A histidine lay in a helical stretch of the target, the cyclin-dependent kinases regulatory subunit from Naegleria, near two phenylalanines, a valine and an arginine. The binder was a 126-residue nanobody, numbered sequentially rather than by an antibody scheme. Nothing was tested at the bench: structures and outcomes alike were computed.

Target sequence: MSEDISKEFNYSDKYYDDQNEYRHVTLPREFGNRVFKHFDGKLLAEEEWRGIGIEMSRGWVHYGYSPSEHHILLFYRKFSGNGVTPRVKQEQQYQKIIEERETL

Starting nanobody: QVQLVESGGGLVQAGGSLRLSCAVSGRTSSALITGWFRQAPGKEREFVATINWIEGDTLYADSVKGRFTISRDTAKNMVFLQMNSLKIEDTALYYCAVAPNLRSSNLRDPSSYNYWGQGTQVTVSS

Predicted starting complex, target first:
């Protein structure tokens, strides 16, 4: 029996835009190419990417493959923290500083 | 949702051969593992063979190793079981089944499989 290939998956840190959090999962190149071929380049439903061994908390959506690197799967979900994303929070802090200086 | 239909069962003399087919339909890409199980009257369902659709790995029960071969046709979404050198002990209702998870801890265990066919009868006579 082959060893558990999922031990070789690499999970990126999270990154954000105004509304969502993102991450990508890098599969071993040959395994990832077989996954891409098996699914015919289509997006994987949650049960499917869990089925190939990807383990993440709930709510993540596979939305694409990295261009030219189909063994890298791209995921997003709606930001699950309190309030706004880190990017929006930083922008709000900056705007407060600017507004304070202009009223003085 | 995945649907499975078996075919190819029948009556055959000991030492003969049969080829079972399993047609997989529905969301077929969810069928990451396909296996064959069998059940004789009064006995528990028994593992026969599995195939991994991603890596191509196969696994056989010791009682059938060297005599049975599992294979698949990805274009047609079919899985086959070629059964050679059949014995009376091979008489059973044969099921195909699908598991959605490559990381199942025991592919020999029926509980790892979430979709099942209705079965096809194989009868081996002396």
């Amino acid at each position: 029996m082959s060893e558990d290939i999922s031990k070789e998956f690499n999970y990126s840190d999270k990154y954000y835009d105004d509304q969502n959090e993102y991450r990508h999962v890098t599969l071993p190149r040959e395994f990832g190419n077989r996954v891409f071929k098996h699914f015919d380049g289509k997006l994987l439903a949650e049960e499917e990417w869990r089925g190939i061994g990807i383990e993440m908390s709930r709510g993540w959506v596979h939305y694409g493959y990295s261009p030219s690197e189909h063994h890298i799967l791209l995921f997003y979900r709606k930001f699950s923290g309190n309030g706004v994303t880190p990017r929006v929070k930083q922008e709000q802090q900056y705007q407060k500083i600017i507004e304070e200086r202009e009223t003085l | 949702q995945v649907q499975l239909v078996e075919s190819g069962g029948g009556l055959v003399q000991a030492g003969g051969s049969l080829r079972l087919s399993c047609a997989v339909s529905g969301r077929t890409s969810s069928a990451l593992i396909t296996g064959w199980f069998r059940q004789a009257p009064g006995k528990e369902r028994e593992f026969v063979a599995t195939i991994n659709w991603i890596e191509g790995d196969t696994l056989y029960a010791d009682s059938v190793k060297g005599r049975f071969t599992i294979s698949r046709d990805t274009a047609k979404n079919m899985v086959f079981l070629q059964m050679n050198s059949l014995k009376i002990e091979d008489t059973a209702l044969y099921y195909c089944a699908v598991a959605p998870n490559l990381r199942s801890s025991n592919l020999r265990d029926p509980s790892s499989y979430n979709y099942w066919g209705q079965g096809t009868q194989v009868t081996v006579s002396s």

Each candidate was made from the baseline, the best design up to that point, and compared with it. All mutations were in the binder. The first baseline was the starting nanobody, which could not be placed reliably on the target.

The first candidate, p.Ser29Pro + p.Ile54Leu + p.Asn101Leu + p.Arg103Ser, was predicted to bind more weakly. It stiffened CDR1, reshaped a CDR2 hydrophobe and removed an amide and a charge from CDR3. Neither design docked convincingly, so no contact could explain the difference.

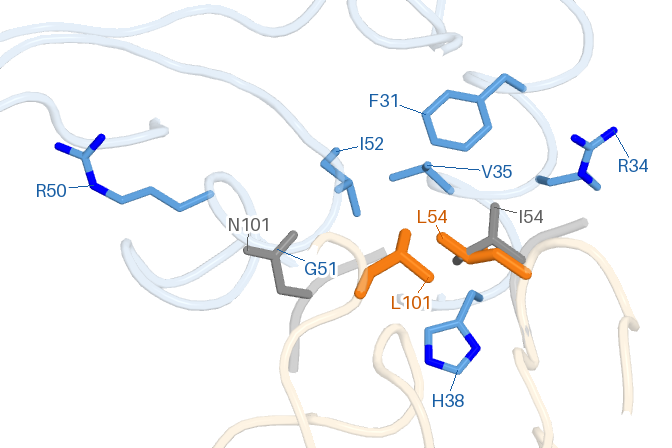
Binder mutations p.Ile54Leu and p.Asn101Leu, with old side chains gray, new ones orange, and target residues including Phe31, His38 and Gly51 blue. Throughout, dashed lines are the polar contacts of just the one model drawn; the description keeps to bonds found in a majority of the models.

With p.Ser29Tyr + p.Ser30Tyr + p.Leu32Met + p.Leu102Met, predicted affinity fell. Aromatic rings in CDR1 and flexible methionines in CDR1 and CDR3 offered more surface for packing, but the binding position remained uncertain.

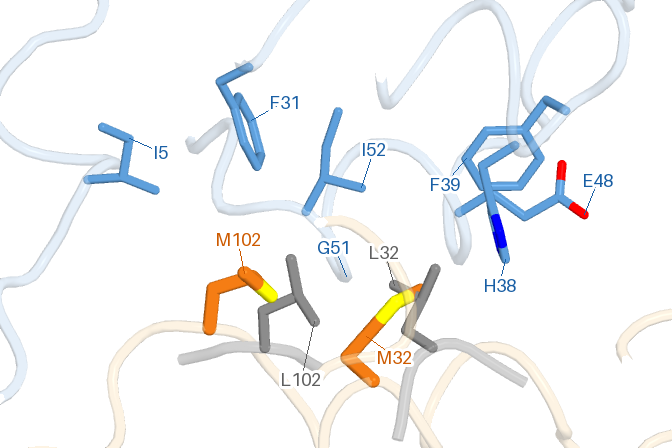
Mutations p.Leu32Met and p.Leu102Met, shown with target Phe31, His38, Phe39 and Ile52.

The pair p.Arg27Lys + p.Leu102Tyr came out behind in the prediction. It preserved a positive charge in CDR1 and gave CDR3 a larger, more polar side chain, again without a dependable complex to interpret.

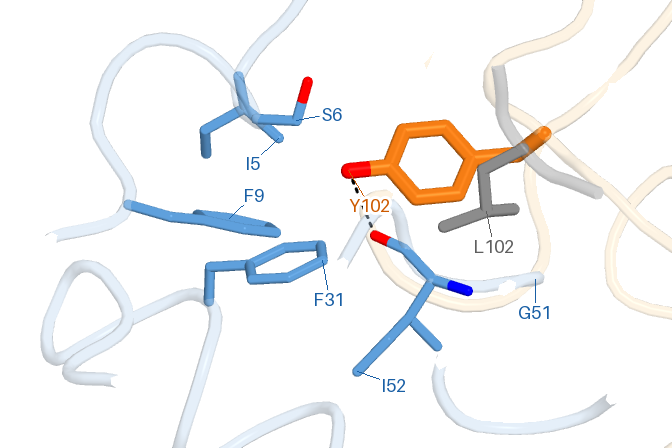
Mutation p.Leu102Tyr, shown with target Ile5, Phe9, Phe31 and Ile52.

Next, p.Ser29Phe + p.Glu55Asp + p.Asp57Glu + p.Arg103Leu was predicted to diminish binding. The CDR2 acids traded lengths while CDR1 and CDR3 became more hydrophobic. No credible interface emerged.

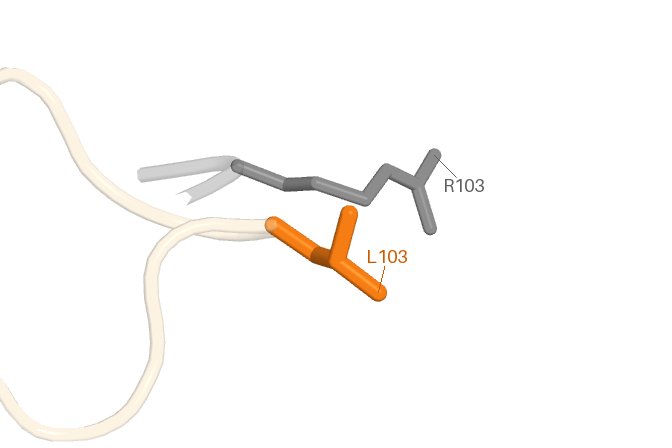
Mutation p.Arg103Leu, with the old binder overlaid on the new pose and no target residue close enough to draw.

For p.Arg27Ser + p.Ser29Ile + p.Leu32Met + p.Leu59Arg, the prediction was weaker binding. CDR1 lost a positive charge and CDR2 gained one, but the placement was still too doubtful to suggest a cause. The starting nanobody remained the baseline.

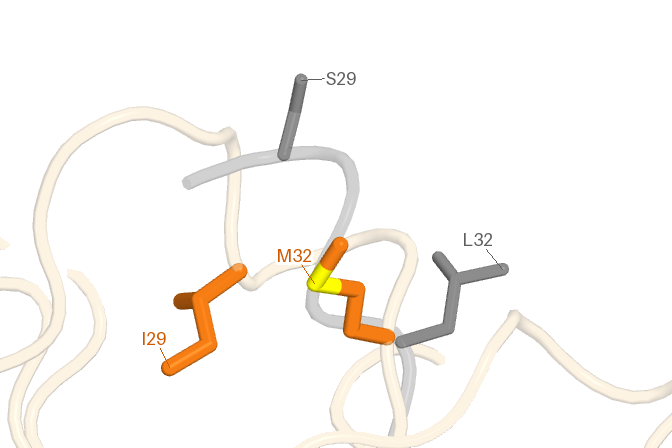
Mutations p.Leu32Met and p.Ser29Ile, with the old binder overlaid on the new pose and no target residue within drawing range.

The candidate p.Arg27Gly + p.Ala31Val + p.Ser104Pro + p.Asn106Gly was predicted to bind far more tightly and became the baseline. A well-defined complex appeared, with Val31 in CDR1 hydrogen-bonding through its backbone to target His38. Gly27 in CDR1 and Pro104 and Gly106 in CDR3 made no lasting contact. Glycine permits unusual turns and proline restricts the backbone, so the gain may have come from loop shape, though no single mutation could be credited.

In this complex, unchanged binder residues supplied the hydrophobic packing. Leu32 lay against target His38, Gly51 and Ile52, Ile54 against target Phe31 and His38, and Leu102 against target Phe31 and Ile52.

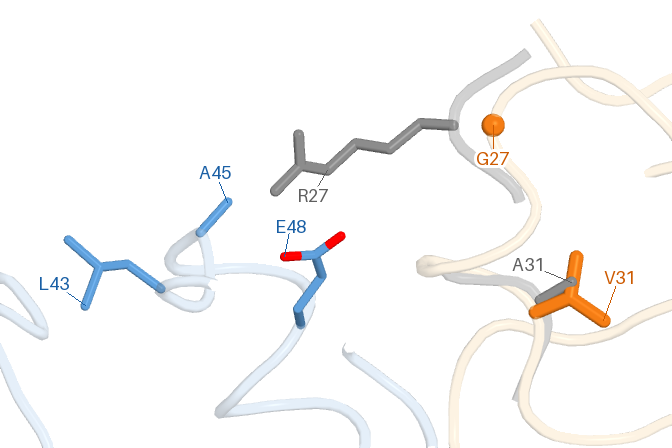
Mutations p.Arg27Gly and p.Ala31Val, shown with target Leu43, Ala45 and Glu48.

In CDR3, p.Pro100Thr + p.Asn101Ser was predicted to destabilize the complex greatly. Both positions grazed target Gly51 before and after. Thr100 also brushed target Glu47, while Ser101 no longer reached target Arg50. Such marginal contacts hardly explained the drop; losing proline's rigidity just before binder Leu102 might have mattered more.

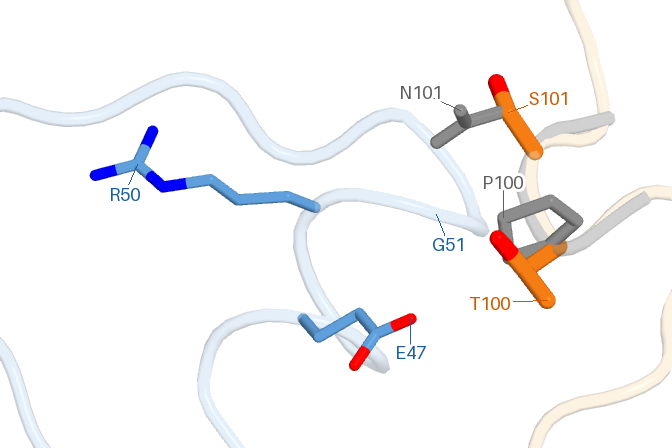
Mutations p.Pro100Thr and p.Asn101Ser, shown with target Glu47, Arg50 and Gly51.

Predicted affinity fell sharply with p.Glu55Leu + p.Asp57Glu + p.Arg103Ser + p.Asn114Asp. In CDR2, Glu55 had rested on target Phe31 and made a backbone hydrogen bond to target Arg34, while Asp57 had packed against target Met1. In CDR3, Arg103 had hydrogen-bonded to the backbone of target Glu3 and leaned on target Asp4; Asn114 had no steady partner. The mutant had no reliable placement, perhaps because it removed charges that complemented Arg34 and Asp4.

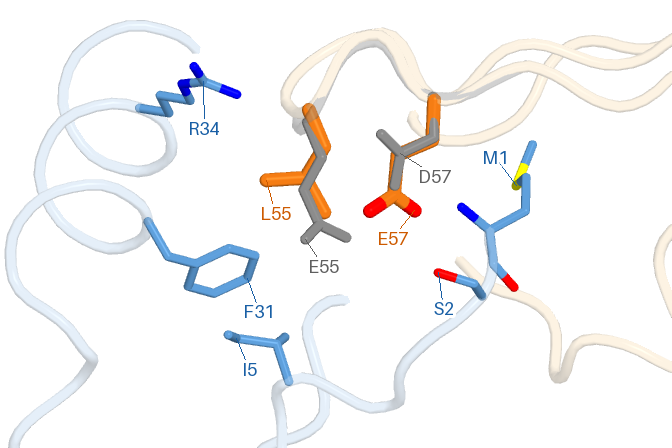
Mutations p.Glu55Leu and p.Asp57Glu overlaid on the baseline pose, with target Met1, Phe31 and Arg34.

The CDR2 set p.Thr50Tyr + p.Ile51Tyr + p.Asn52Val + p.Thr58Tyr came out far behind in the prediction. Binder Thr50, Asn52 and Thr58 had only skimmed target Met1, and Ile51 had no regular contact. The defined docking vanished, possibly because the combined bulk distorted the loop carrying Ile54.

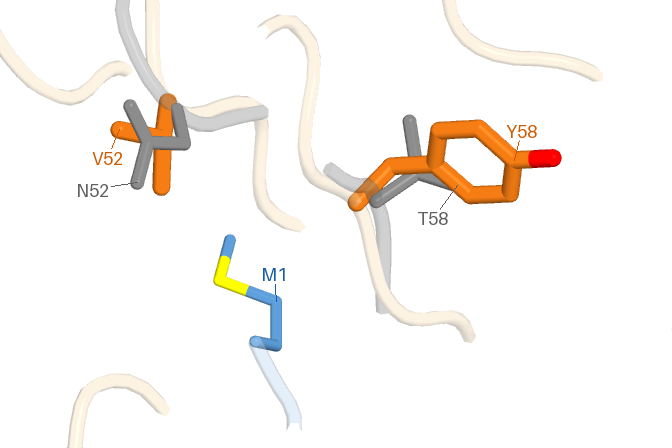
Mutations p.Asn52Val and p.Thr58Tyr overlaid on the baseline pose, with target Met1.

The combination p.Ile54Trp + p.Asp57Tyr + p.Leu102Tyr + p.Arg103Asn was predicted to bind much more weakly. Binder Ile54 and Leu102 had shared target Phe31, and Leu102 had also formed a backbone-to-backbone hydrogen bond with target Gly51. Large rings may not have fitted where those aliphatic side chains sat. However, the residues touching target Met1, Glu3 and Asp4 changed too, and no trustworthy complex remained to separate the effects.

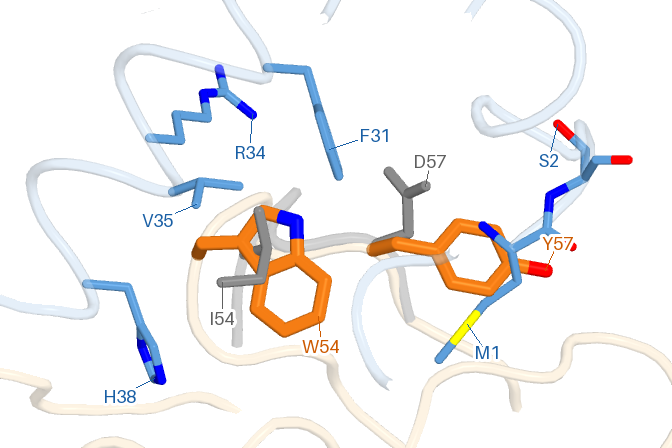
Mutations p.Ile54Trp and p.Asp57Tyr overlaid on the baseline pose, with target Met1, Phe31, Arg34 and His38.

With p.Ser30Thr + p.Glu55Leu + p.Asp57Glu + p.Asn114Asp, a large loss of affinity was predicted. Ser30 in CDR1 had merely grazed target Glu48. Binder Arg103 was retained this time, yet the docking again became uncertain. That cast suspicion on the mutations shared with the earlier p.Glu55Leu candidate, including the loss of the acid beside target Arg34, without isolating one.

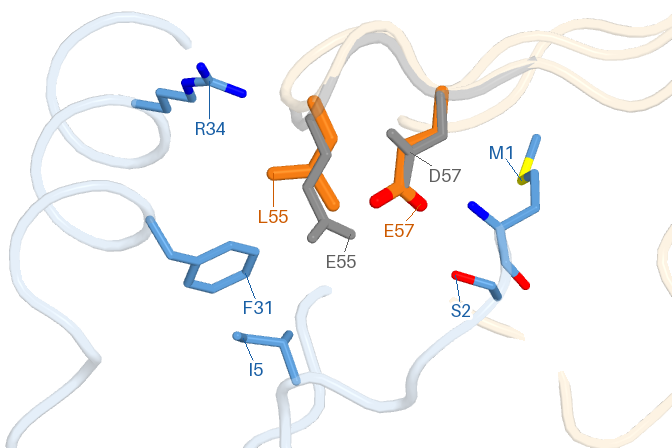
Mutations p.Glu55Leu and p.Asp57Glu superimposed on the baseline pose, near target Met1, Ile5, Phe31 and Arg34.

The candidate p.Ser30Gly + p.Asp57Glu + p.Pro100Thr + p.Arg103Phe was predicted to diminish binding greatly. Binder Phe103 gave up arginine's hydrogen bond to target Glu3 but spread across target Asp4, Ile5, Ser6, Ile52 and Gly53. Binder Glu57 loosened its hold on target Met1, while positions 30 and 100 kept their faint contacts. The broader packing evidently did not offset the other changes, which again included losing Pro100.

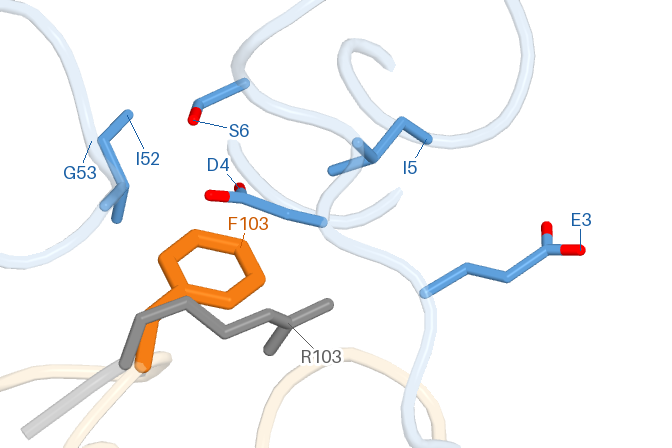
Mutation p.Arg103Phe, shown with target Glu3, Asp4, Ile5, Ser6, Ile52 and Gly53.

For p.Ser29Gly + p.Leu32Thr + p.Ile51Met + p.Leu59Tyr, predicted affinity dropped steeply. In CDR1, Ser29 had made a backbone hydrogen bond to target His38, packed on target Phe39 and hydrogen-bonded to target Glu48. Leu32 had bridged target His38 and Ile52, whereas the two CDR2 positions had contributed little. Shrinking both CDR1 side chains plausibly removed needed packing, and the nanobody no longer settled into a clear position.

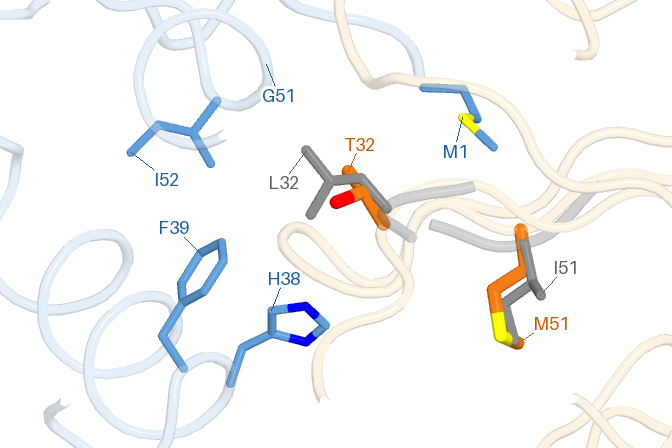
Mutations p.Leu32Thr and p.Ile51Met overlaid on the baseline pose, with target Met1, His38, Phe39 and Ile52.

The CDR3 pair p.Ala99Gly + p.Asn101Ser was predicted to boost binding greatly and became the baseline. Position 99 had no steady contact before or after, and Ser101 only brushed target Gly51, no longer reaching Arg50. Further along the loop, binder Pro104 now packed on target Asp4, suggesting that the smaller residues let CDR3 settle differently. Since p.Asn101Ser had also accompanied p.Pro100Thr, that earlier loss more likely came from replacing the proline.

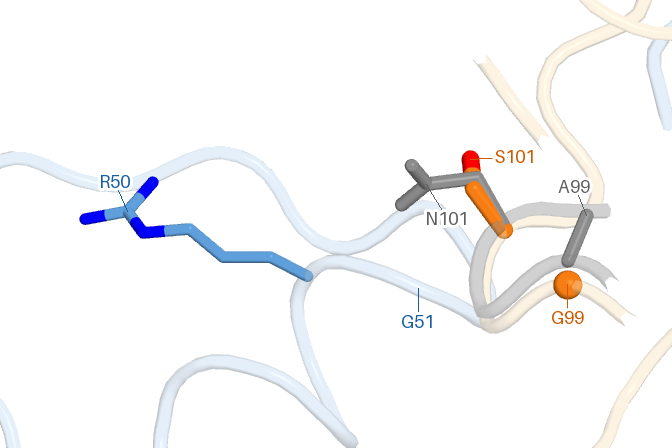
Mutations p.Asn101Ser and p.Ala99Gly, shown with target Arg50 and Gly51.

With p.Ser29Gln + p.Ile51Tyr + p.Thr58Asn + p.Leu107Met, predicted binding was essentially unchanged, and the baseline was kept. Binder Gln29 preserved serine's backbone hydrogen bond to target His38 and its packing on Phe39, while binder Ser30 gained a hydrogen bond to target Glu48. Tyr51 stayed clear of the target. Asn58 in CDR2 and Met107 in CDR3 lost their predecessors' contacts with target Met1, so those contacts were either minor or compensated.

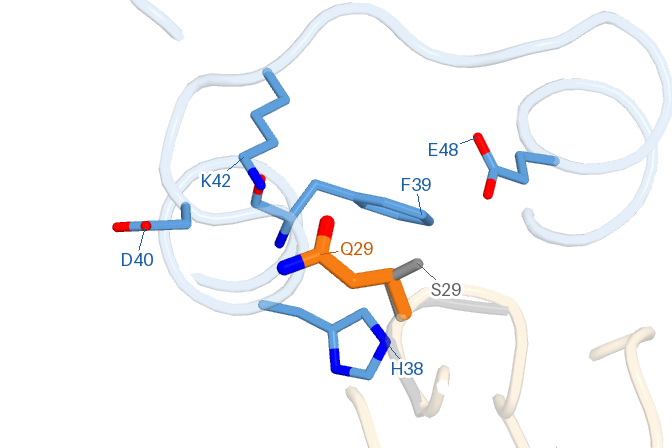
Mutation p.Ser29Gln, shown with target His38, Phe39, Asp40, Lys42 and Glu48.

The set p.Ile54Ala + p.Thr58Val + p.Pro100Ile + p.Pro104Ile was predicted to destabilize the complex severely. Binder Ile54 had nestled among target Phe31, Arg34, Val35 and His38, a space alanine could hardly fill. Binder Pro104 had rested on target Asp4, while Thr58 and Pro100 made only glancing contacts. The docking became unreliable, which could reflect the lost packing, the removal of both CDR3 prolines, or both.

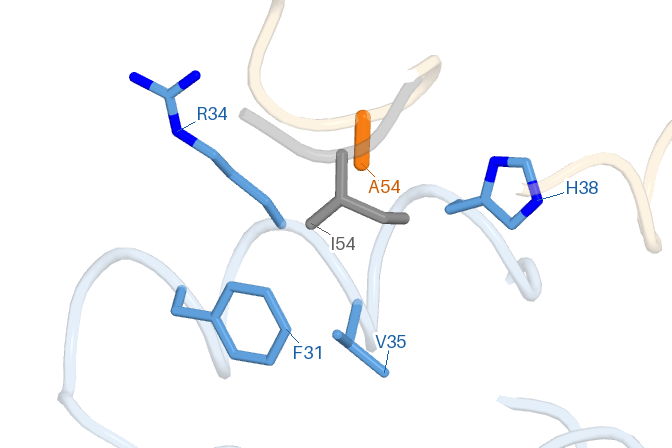
Mutation p.Ile54Ala overlaid on the baseline pose, with target Phe31, Arg34, Val35 and His38.

The best design overall carried p.Arg27Gly + p.Ala31Val + p.Ala99Gly + p.Asn101Ser + p.Ser104Pro + p.Asn106Gly. It had a confidently modelled interface and was predicted to bind far more tightly than the starting nanobody.

Final nanobody: QVQLVESGGGLVQAGGSLRLSCAVSGGTSSVLITGWFRQAPGKEREFVATINWIEGDTLYADSVKGRFTISRDTAKNMVFLQMNSLKIEDTALYYCAVGPSLRPSGLRDPSSYNYWGQGTQVTVSS

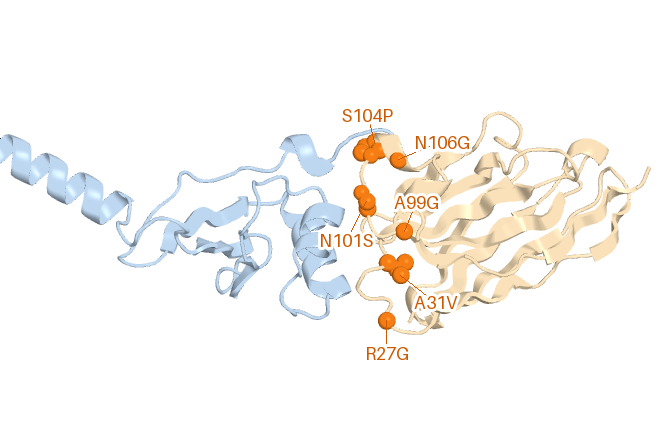
The whole final complex, with the target pale blue, the binder pale orange and side chains differing from the start as orange spheres.

The predictions favored a binder that surrounded target His38 and covered the neighboring Phe31, Val35, Phe39 and Ile52. Binder positions 29 and 31 supplied backbone hydrogen bonds to His38, with serine or glutamine acceptable at 29, and binder Trp53 packed against the same histidine. Medium-sized aliphatic side chains at binder positions 32, 54 and 102 carried the hydrophobic core, with Leu102 also pairing its backbone with target Gly51. At the edges, the favored binder residues were Glu55 on target Phe31, Asp57 on target Met1 and Pro104 on target Asp4.

The predictions also favored small residues at binder positions 99 and 101 around a retained Pro100, together with glycines at 27 and 106, probably for loop shape. They disfavored combinations that shrank or enlarged the core aliphatic residues, crowded CDR2 with aromatics, altered its acids or removed the CDR3 prolines. Because every candidate changed several positions, these preferences remained inferences from groups of mutations.